# Fitting a helical minibinder to bacterial riboflavin synthase

A binder for this site on bacterial riboflavin synthase faces a problem of mixed chemistry. The surface combines a greasy helix with strands and loops that present charged side chains and backbone polar groups. Covering the nonpolar parts can release water favorably, but any polar group buried along the way needs a new partner.

The target sequence: MFTGIVQGLGEVLAVDQRAPDFRSHTVRLPKGADADLRVGASVAHNGCCLTITRVHENGVADFDLMGETLAKTNLGTLQPGDKVNIERAARFGDEIGGHSMSGHITATAEISRIETHGLNRTVWFRLPENLKGYVFSKGFIGLDGCSLTIGTVSDSEFNVHLIPETLSRTLFGSRRAGERVNVEIDPQTQVIVDTVARILAEKDNA

The starting design, a 69-residue minibinder: SETKQEVKRRIRRLIEKIQDKINRGEASEEVTEEFWEILKELAEALINGASLAELKKFERKLEKLLKRR

Predicted complex (target, then binder):
Amino acid sequence: MFTGIVQGLGEVLAVDQRAPDFRSHTVRLPKGADADLRVGASVAHNGCCLTITRVHENGVADFDLMGETLAKTNLGTLQPGDKVNIERAARFGDEIGGHSMSGHITATAEISRIETHGLNRTVWFRLPENLKGYVFSKGFIGLDGCSLTIGTVSDSEFNVHLIPETLSRTLFGSRRAGERVNVEIDPQTQVIVDTVARILAEKDNA
Amino acid sequence: SETKQEVKRRIRRLIEKIQDKINRGEASEEVTEEFWEILKELAEALINGASLAELKKFERKLEKLLKRR
């Protein structure tokens, strides 16, 4: 369970492409998210749930990335020196600040443009065809693991409005047009839309 | 007589039209919020084996919503 409140930026220290569909990352977790690391613990990387496979000293851990993760997320393009949004899995009794997020990425979306408004930014994304039924104004969305409220939605684009705290704690402070961002559709929205679509498409042979 | 399949097909088309309207920014916040409430209720009704009468009730709700700004 994740909340979409990024705890800070991790640094990719090493990448091991072990097979075309199997990649391992060594990541230094940010201060505040680097305590009490254990093999088997879940950590979100740009909103994608990964499991610790090995613990090193100084807040460093290894993670394995499998074929579907590599196909559906921006994680397969990471190189040593790159930064990644980090959130530790919520503990029992933790305060939940964002919305409930699974850590399962639906797709990536391209940033089409960024508008700066003083200390704030509006980031526009091209709306992937397969997400059009799940993105609506004032709904929730996960973007690189950040819980955000959707602003404007058009046939081809949607935006979010980012405040300085989000820009300082996450990759959004340095994102540029043309980059791809991991998207998690709000699980409640996904269940509702998928259930209605599935049942309405079923033949009634009774 | 009218079948559940025929009504379900019309409901699907109404949902698509309303969603397109919302995505184009042509629907108010109130319409958008009401749309999602109707979808939640419809999902529950469909799971529980909605009757033809229930499906027609949802169709009328969606037709009315599509006409609002």
């Amino acid at each position: 369970m994740f909340t979409g409140i990024v705890q800070g930026l991790g640094e990719v220290l090493a990448v091991d492409q072990r097979a075309p569909d199997f990649r391992s990352h060594t990541v230094r977790l940010p201060k505040g998210a680097d305590a009490d690391l254990r093999v088997g613990a879940s950590v979100a990387h740009n909103g994608c749930c990964l499991t610790i496979t090995r613990v090193h000293e100084n807040g460093v851990a290894d993670f394995d990335l499998m074929g579907e993760t590599l196909a559906k997320t921006n994680l397969g393009t990471l190189q040593p020196g790159d930064k990644v949004n980090i959130e530790r899995a919520a503990r029992f009794g933790d305060e939940i600040g964002g919305h409930s997020m699974s850590g399962h990425i639906t797709a990536t979306a391209e940033i089409s443009r960024i508008e700066t408004h003083g200390l704030n930014r509006t980031v526009w994304f091209r709306l992937p065809e397969n997400l059009k039924g799940y993105v609506f104004s004032k709904g929730f969305i996960g973007l690189d693991g950040c819980s955000l409220t959707i602003g404007t939605v058009s046939d081809s684009e949607f935006n979010v409005h980012l405040i300085p705290e989000t820009l300082s704690r996450t990759l959004f402070g340095s994102r540029r047009a043309g980059e791809r961002v991991n998207v998690e559709i709000d699980p409640q929205t996904q269940v509702i839309v998928d259930t209605v679509a599935r049942i309405l498409a079923e033949k009634d042979n009774a | 007589s009218e079948t559940k399949q025929e009504v379900k097909r019309r409901i699907r088309r109404l949902i698509e039209k309303i969603q397109d309207k919302i995505n184009r920014g042509e629907a108010s916040e109130e319409v958008t919020e009401e749309f999602w409430e109707i979808l939640k209720e419809l999902a529950e009704a469909l799971i529980n084996g909605a009757s033809l009468a229930e499906l027609k009730k949802f169709e009328r709700k969606l037709e009315k919503l599509l006409k609002r700004r």

All structures were predicted, and each effect described here reflects a model's assessment of the interface rather than a measurement. Residues numbered above 100 belong to the target, and the others to the binder.

In the starting model, the binder's first helix touched the target's L200 and K203 through Q5, K8 and I11, while Q19 and N23 reached G133, V153 and S154. On the second helix, E29 paired with K138, W36 lay against F136, T189 and V193, and K40, L46 and I47 followed the target helix from I192 to L200. Each variant was made from, and compared with, the best design up to that point, called the working design.

## 1. Q19N + L42I

The calculation disfavored Q19N + L42I. Q19, on the first helix, had rested against the target's G133 and hydrogen-bonded to its backbone, while L42, on the second, only grazed V196. The variant could not be placed with confidence. Asparagine may have been too short to reach G133, or the β-branched isoleucine may have suited the helix less well, but the paired swaps could not be separated. Neither was kept.

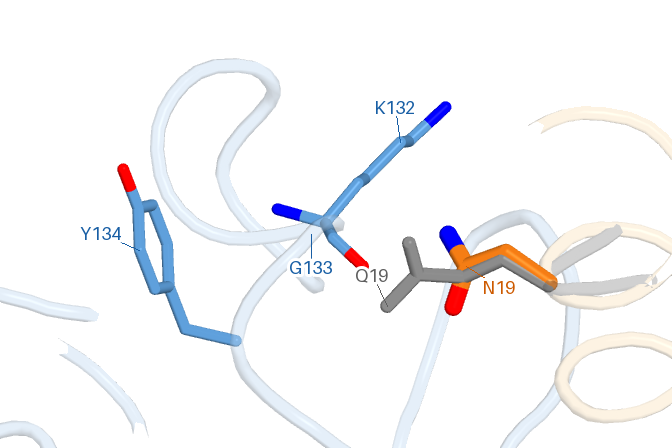
Q19N near the target's K132, G133 and Y134, with the variant overlaid on the earlier pose, the old side chain gray, the new one orange and target residues blue. Here and below, any dashes link polar atoms that lie close in one sampled model; the text counts only contacts that most of the models share.

## 2. N23H

With N23H, the modelled interface improved greatly. Near the end of the first helix, N23 had touched the target's V153 and made a main-chain hydrogen bond with S154. Histidine lay against L127, K132 and V153 and hydrogen-bonded to the backbone of K132, while its own main chain bonded with D155 and S156. Imidazole offers both a flat face and polar nitrogens, which probably suited this partly greasy, partly polar spot.

Elsewhere, W36 traded V193 for I192, and E29 stopped packing against K138 but retained the salt bridge. This variant became the working design.

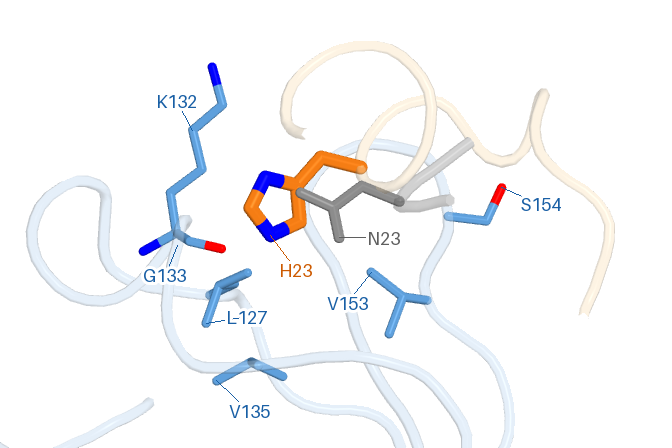
N23H among the target's L127, K132, G133, V135, V153 and S154.

## 3. W36F

W36F was far less likely to bind, by the model. In the middle of the second helix, the tryptophan had covered the target's F136, T189 and I192, and with phenylalanine no reliable pose emerged. A smaller ring may have left this patch poorly filled, given the binder residues around it at this stage. W36 stayed.

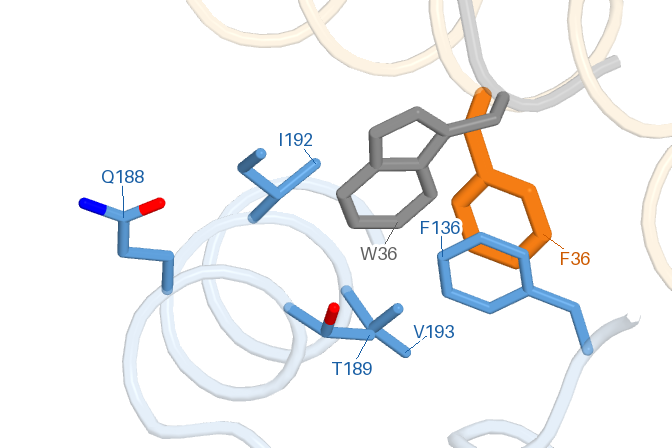
W36F beside the target's F136, Q188, T189, I192 and V193.

## 4. W36Y

The calculation also strongly disfavored W36Y. Tryptophan's contacts with the target's F136, T189 and I192 again gave way to an uncertain placement. Tyrosine is smaller than tryptophan and brings a hydroxyl that is costly to bury unpaired. Since phenylalanine had fared similarly without a hydroxyl, ring size or shape was the simpler explanation in this setting. The swap was discarded.

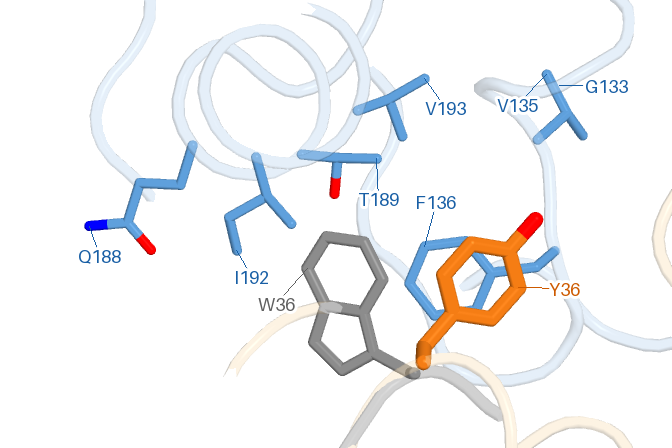
W36Y with target residues including F136, T189, I192 and V193.

## 5. D20Y

D20Y was predicted to bind much more weakly. D20, on the first helix, had only brushed the target's K132, and tyrosine found no consistent partner. Nearby, H23 lost its packing against L127 and V153. Removing a negative charge near a lysine, or adding bulk a turn from the histidine, may have unsettled this corner, although such a light original contact hardly explained the size of the effect. D20 was retained.

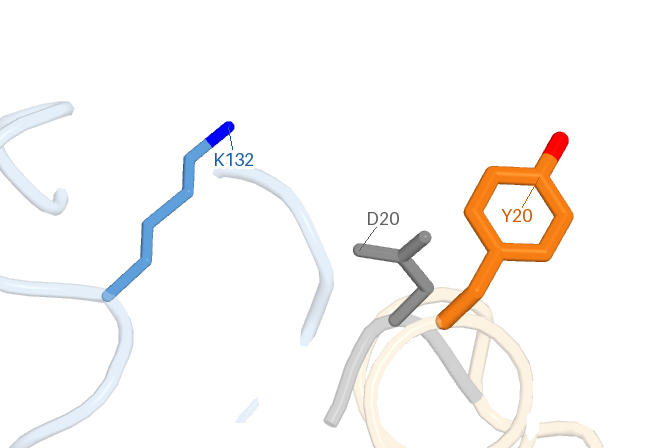
D20Y next to the target's K132.

## 6. E29Q

The modelled interface deteriorated sharply with E29Q. At the start of the second helix, E29 had formed a salt bridge with the target's K138, whereas glutamine just skimmed S137 and K138. The binder's F35 gained contact with F136, but H23 lost L127, V153 and its main-chain bond to S156. Because glutamine has nearly the shape of glutamate, the result suggested that the charge helped hold this particular pose. The working design was unchanged.

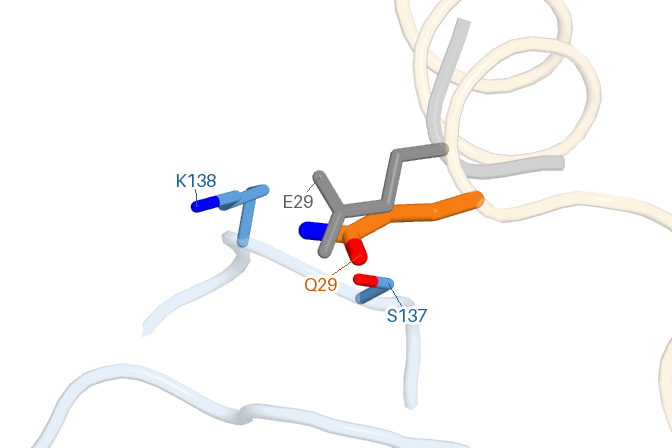
E29Q facing the target's S137 and K138.

## 7. K8F + I11M

K8F + I11M made binding much less likely, according to the model. Both first-helix residues had leaned on the target's L200, and K8 also formed a salt bridge with D204. No dependable pose remained after the swaps. Two hydrophobic side chains might seem natural partners for a leucine, but their shapes may have fitted poorly, and neither could be blamed individually. Both were dropped.

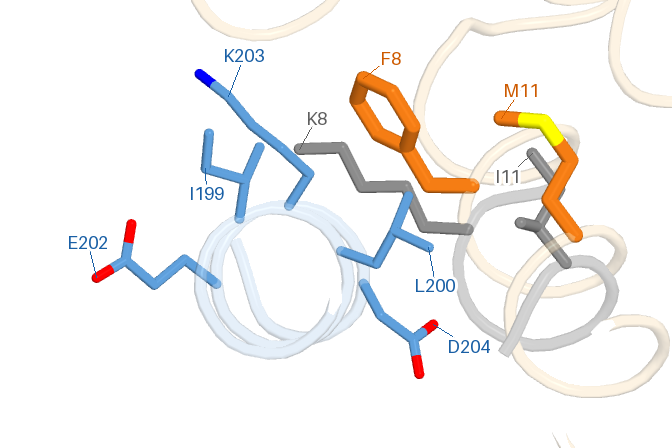
K8F + I11M near the target's I199, L200, E202, K203 and D204.

## 8. E29L

E29L was heavily disfavored by the calculation. Leucine could not replace the salt bridge to the target's K138, and the model no longer settled on a pose. A polar and a nonpolar replacement had now both done badly, strengthening the inference that this version of the binder relied on the charge pair. E29 stayed.

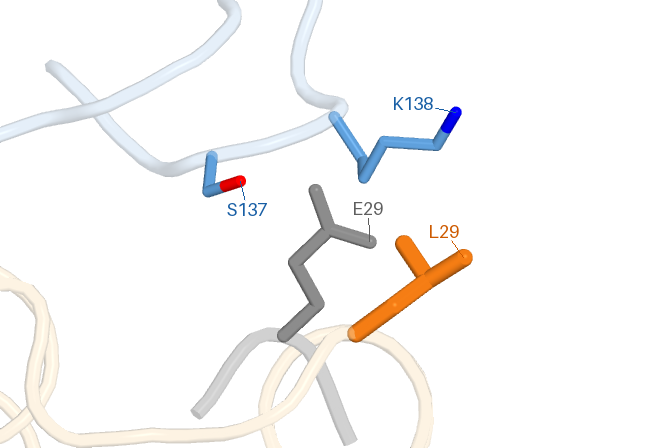
E29L alongside the target's S137 and K138.

## 9. Q5M

The model predicted weaker binding for Q5M. Near the binder's N-terminus, Q5 had made a backbone hydrogen bond with the target's D204, while methionine made only glancing contact with K203 and D204. Farther away, H23 lost L127 and its bond to S156. A nonpolar side chain probably had little to gain on this charged stretch, though the contacts did not explain the distant changes. The swap was not adopted.

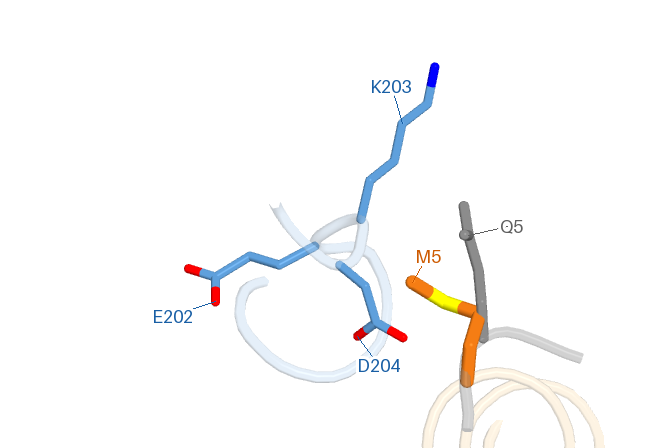
Q5M beside the target's E202, K203 and D204.

## 10. T32S + W36F

T32S + W36F was predicted to bind more tightly. On the second helix, T32 had packed against the target's F136, and the smaller serine instead hydrogen-bonded to the backbone of S137. One turn along, F36 covered F136, T189 and I192, just as tryptophan had.

The surroundings rearranged too. I22 gained contact with V153, and E29 now touched S137 and hydrogen-bonded to T152. H23 gave up L127 and V153, and E33 lost a salt bridge with K138.

W36F alone had been strongly disfavored, so serine changed how phenylalanine was accommodated. Removing threonine's methyl group may have let the helix settle into a position that suited the smaller ring. T32S was never tried alone, leaving open whether F36 added anything itself. Both swaps entered the working design.

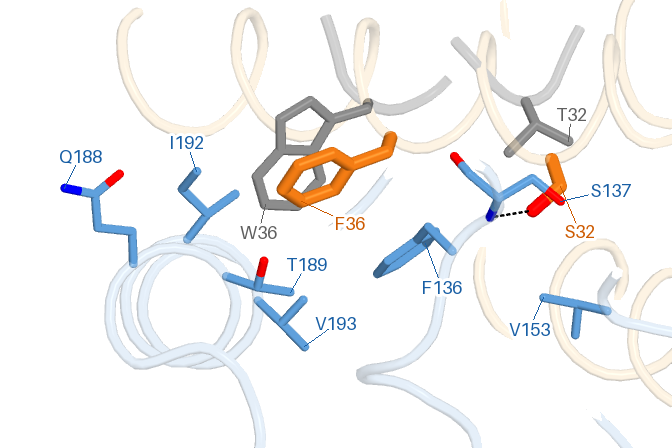
T32S + W36F with target residues including F136, S137, T189 and I192.

## 11. E33Y

E33Y left the modelled interface about as good as before. E33, on the second helix, had packed against the target's K138, and tyrosine did the same. With that salt bridge already gone, a ring could apparently lie along the lysine as well as glutamate could. Without a gain, the swap was not carried forward.

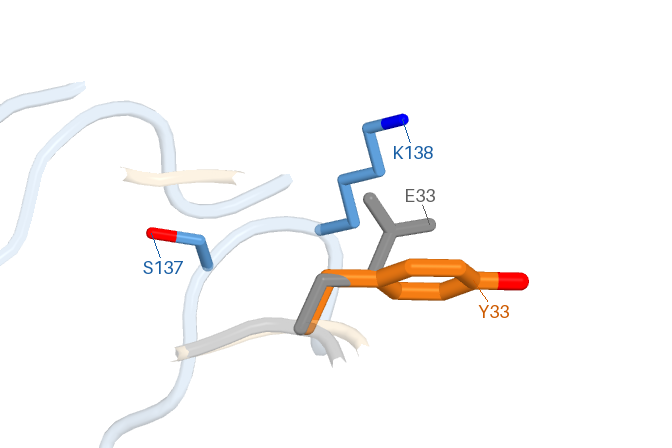
E33Y near the target's S137 and K138.

## 12. E29M

The calculation had no clear preference for or against E29M. Glutamate had touched the target's S137 and T152 and hydrogen-bonded to T152, whereas methionine lay across S137, G151 and T152. Unlike in variants 6 and 8, E29 no longer had a salt bridge to lose, and packing plausibly compensated for the hydrogen bond. The working design kept E29.

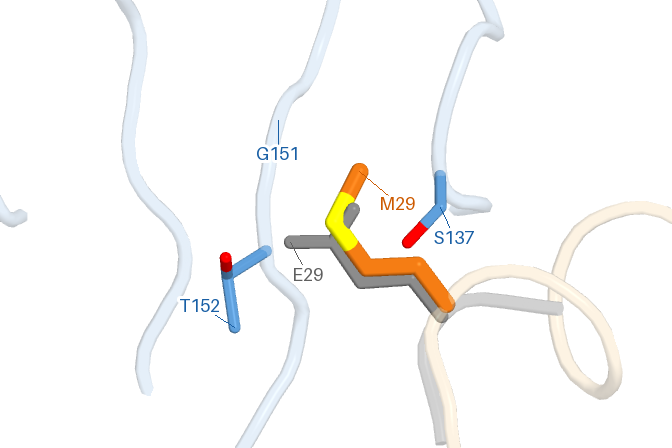
E29M against the target's S137, G151 and T152.

## 13. F35L

The calculation favored F35L. Both the old and new side chains packed against the target's F136 from the second helix, and the only other change was that E29 lost contact with S137. These contacts did not explain the gain. Leucine may simply have fitted better between F136 and the binder's own core. This variant became the working design.

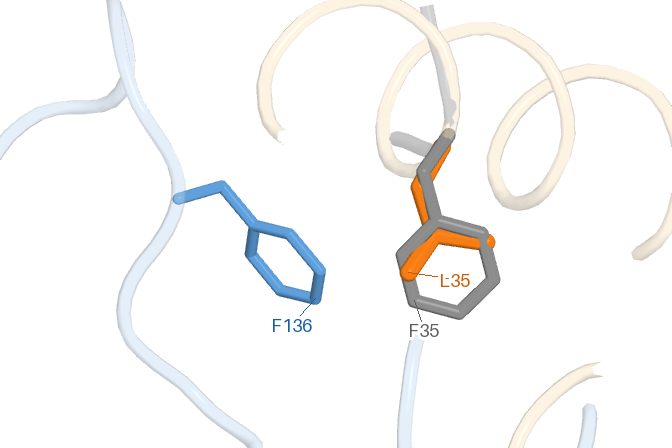
F35L beside the target's F136.

## 14. L42A

Predicted binding barely changed with L42A. L42 had by now come to rest against the target's V196, which alanine scarcely reached. The contact seemed dispensable, perhaps because the binder's L46 also covered that valine. L42 was retained.

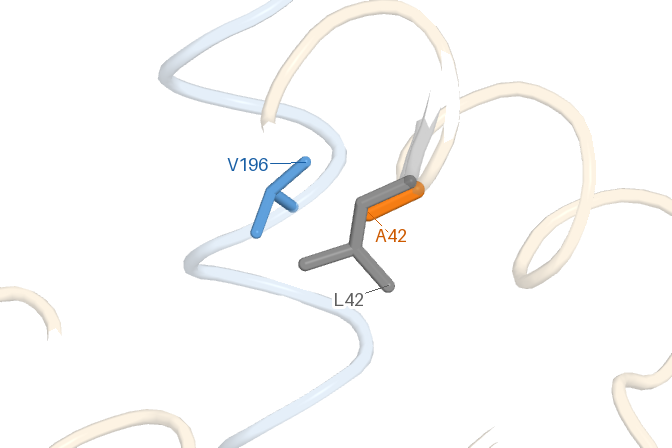
L42A opposite the target's V196.

## 15. K8R

K8R was about as likely to bind as the working design, by the model. Lysine had packed against the target's L200. Arginine kept that contact and added a hydrogen bond to the backbone of E202 and a salt bridge with D204. Such peripheral polar interactions compete with water, which may explain why they brought no clear benefit. The swap was not kept.

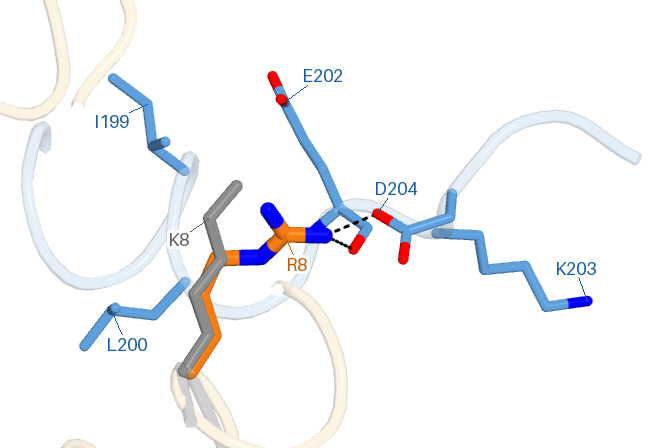
K8R near the target's I199, L200, E202, K203 and D204.

## 16. R24K

R24K made no appreciable difference to the calculation. At the end of the first helix, arginine and lysine each made only marginal contact with the target's D155. Conserving the charge at a position so lightly involved probably altered little, and R24 stayed.

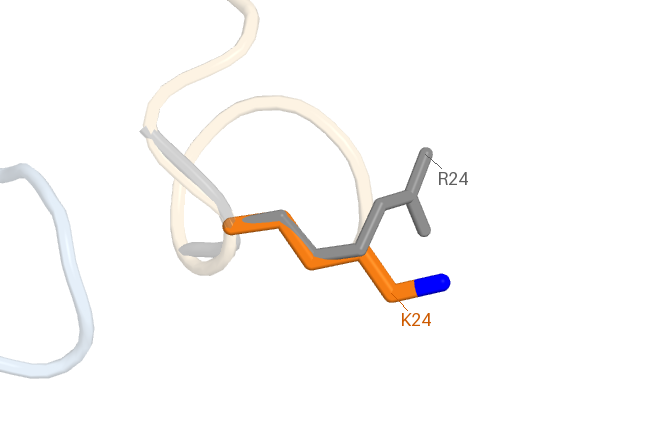
R24K, with no target residue close enough to be drawn.

## 17. K8P + E33P

With K8P + E33P, the modelled interface neither clearly improved nor deteriorated. P8 touched the target's K203 where lysine had touched L200, and P33 preserved the contact with K138. The binder's Q5 gained a hydrogen bond to the backbone of A206, and R9 packed and formed a salt bridge with D204, while E29 lost its hold on T152.

These gains and losses may have cancelled. Proline lacks the backbone NH that a helix normally uses, so a neutral prediction was little assurance about folding. Neither swap was adopted.

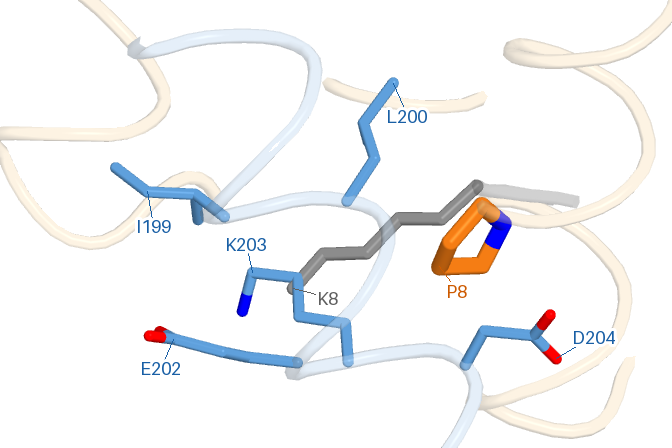
K8P near the target's I199, L200, E202, K203 and D204.

## 18. Q19R

Q19R left predicted binding essentially unchanged. By this stage, Q19 only brushed the target's K132, G133 and F136. Arginine packed against G133, and E29 regained contact with S137, but these additions were apparently too modest to matter. Q19 remained.

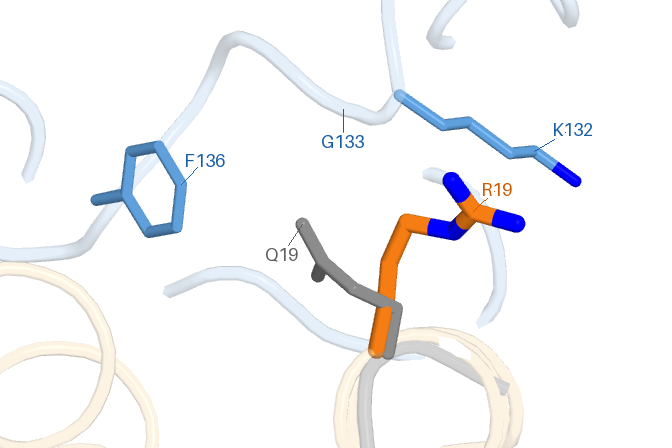
Q19R beside the target's K132, G133 and F136.

## The resulting design

The best design overall was variant 13, which carried N23H + T32S + F35L + W36F. The calculation strongly favored it over the starting design and modelled its interface with confidence.

Its sequence: SETKQEVKRRIRRLIEKIQDKIHRGEASEEVSEELFEILKELAEALINGASLAELKKFERKLEKLLKRR

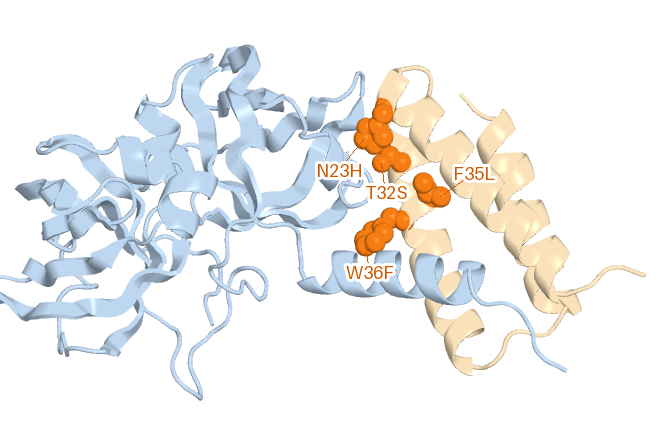
The whole final complex, with the target pale blue, the binder pale orange and side chains that differ from the start shown as orange spheres.

## What this target wants from a binder

The predictions favored a hydrophobic center with polar groups positioned to meet the target's backbone. The binder's L35, F36 and L39 surrounded the target's F136, with leucine preferred to phenylalanine at 35 and the ring at 36 extending to T189 and I192. K40, L46 and I47 continued along the target helix, and I11 and I22 covered L200 and V153, although these positions were never tested individually.

Histidine at 23, able to pack against K132 and bond to its backbone, gave the largest predicted gain from a single swap. Serine at 32 supplied another hydrogen bond, to the backbone of S137, and is best treated as a unit with F36. Position 29 appeared to need its negative charge while paired with K138, but accepted methionine once it faced T152.

The calculations argued against shrinking W36 while T32 remained, against tyrosine at 20 and methionine at 5, and against the pairs Q19N + L42I and K8F + I11M. In the later designs, positions 8, 19, 24, 33 and 42 tolerated the replacements tried, but extra contacts at the edge brought no clear predicted gain.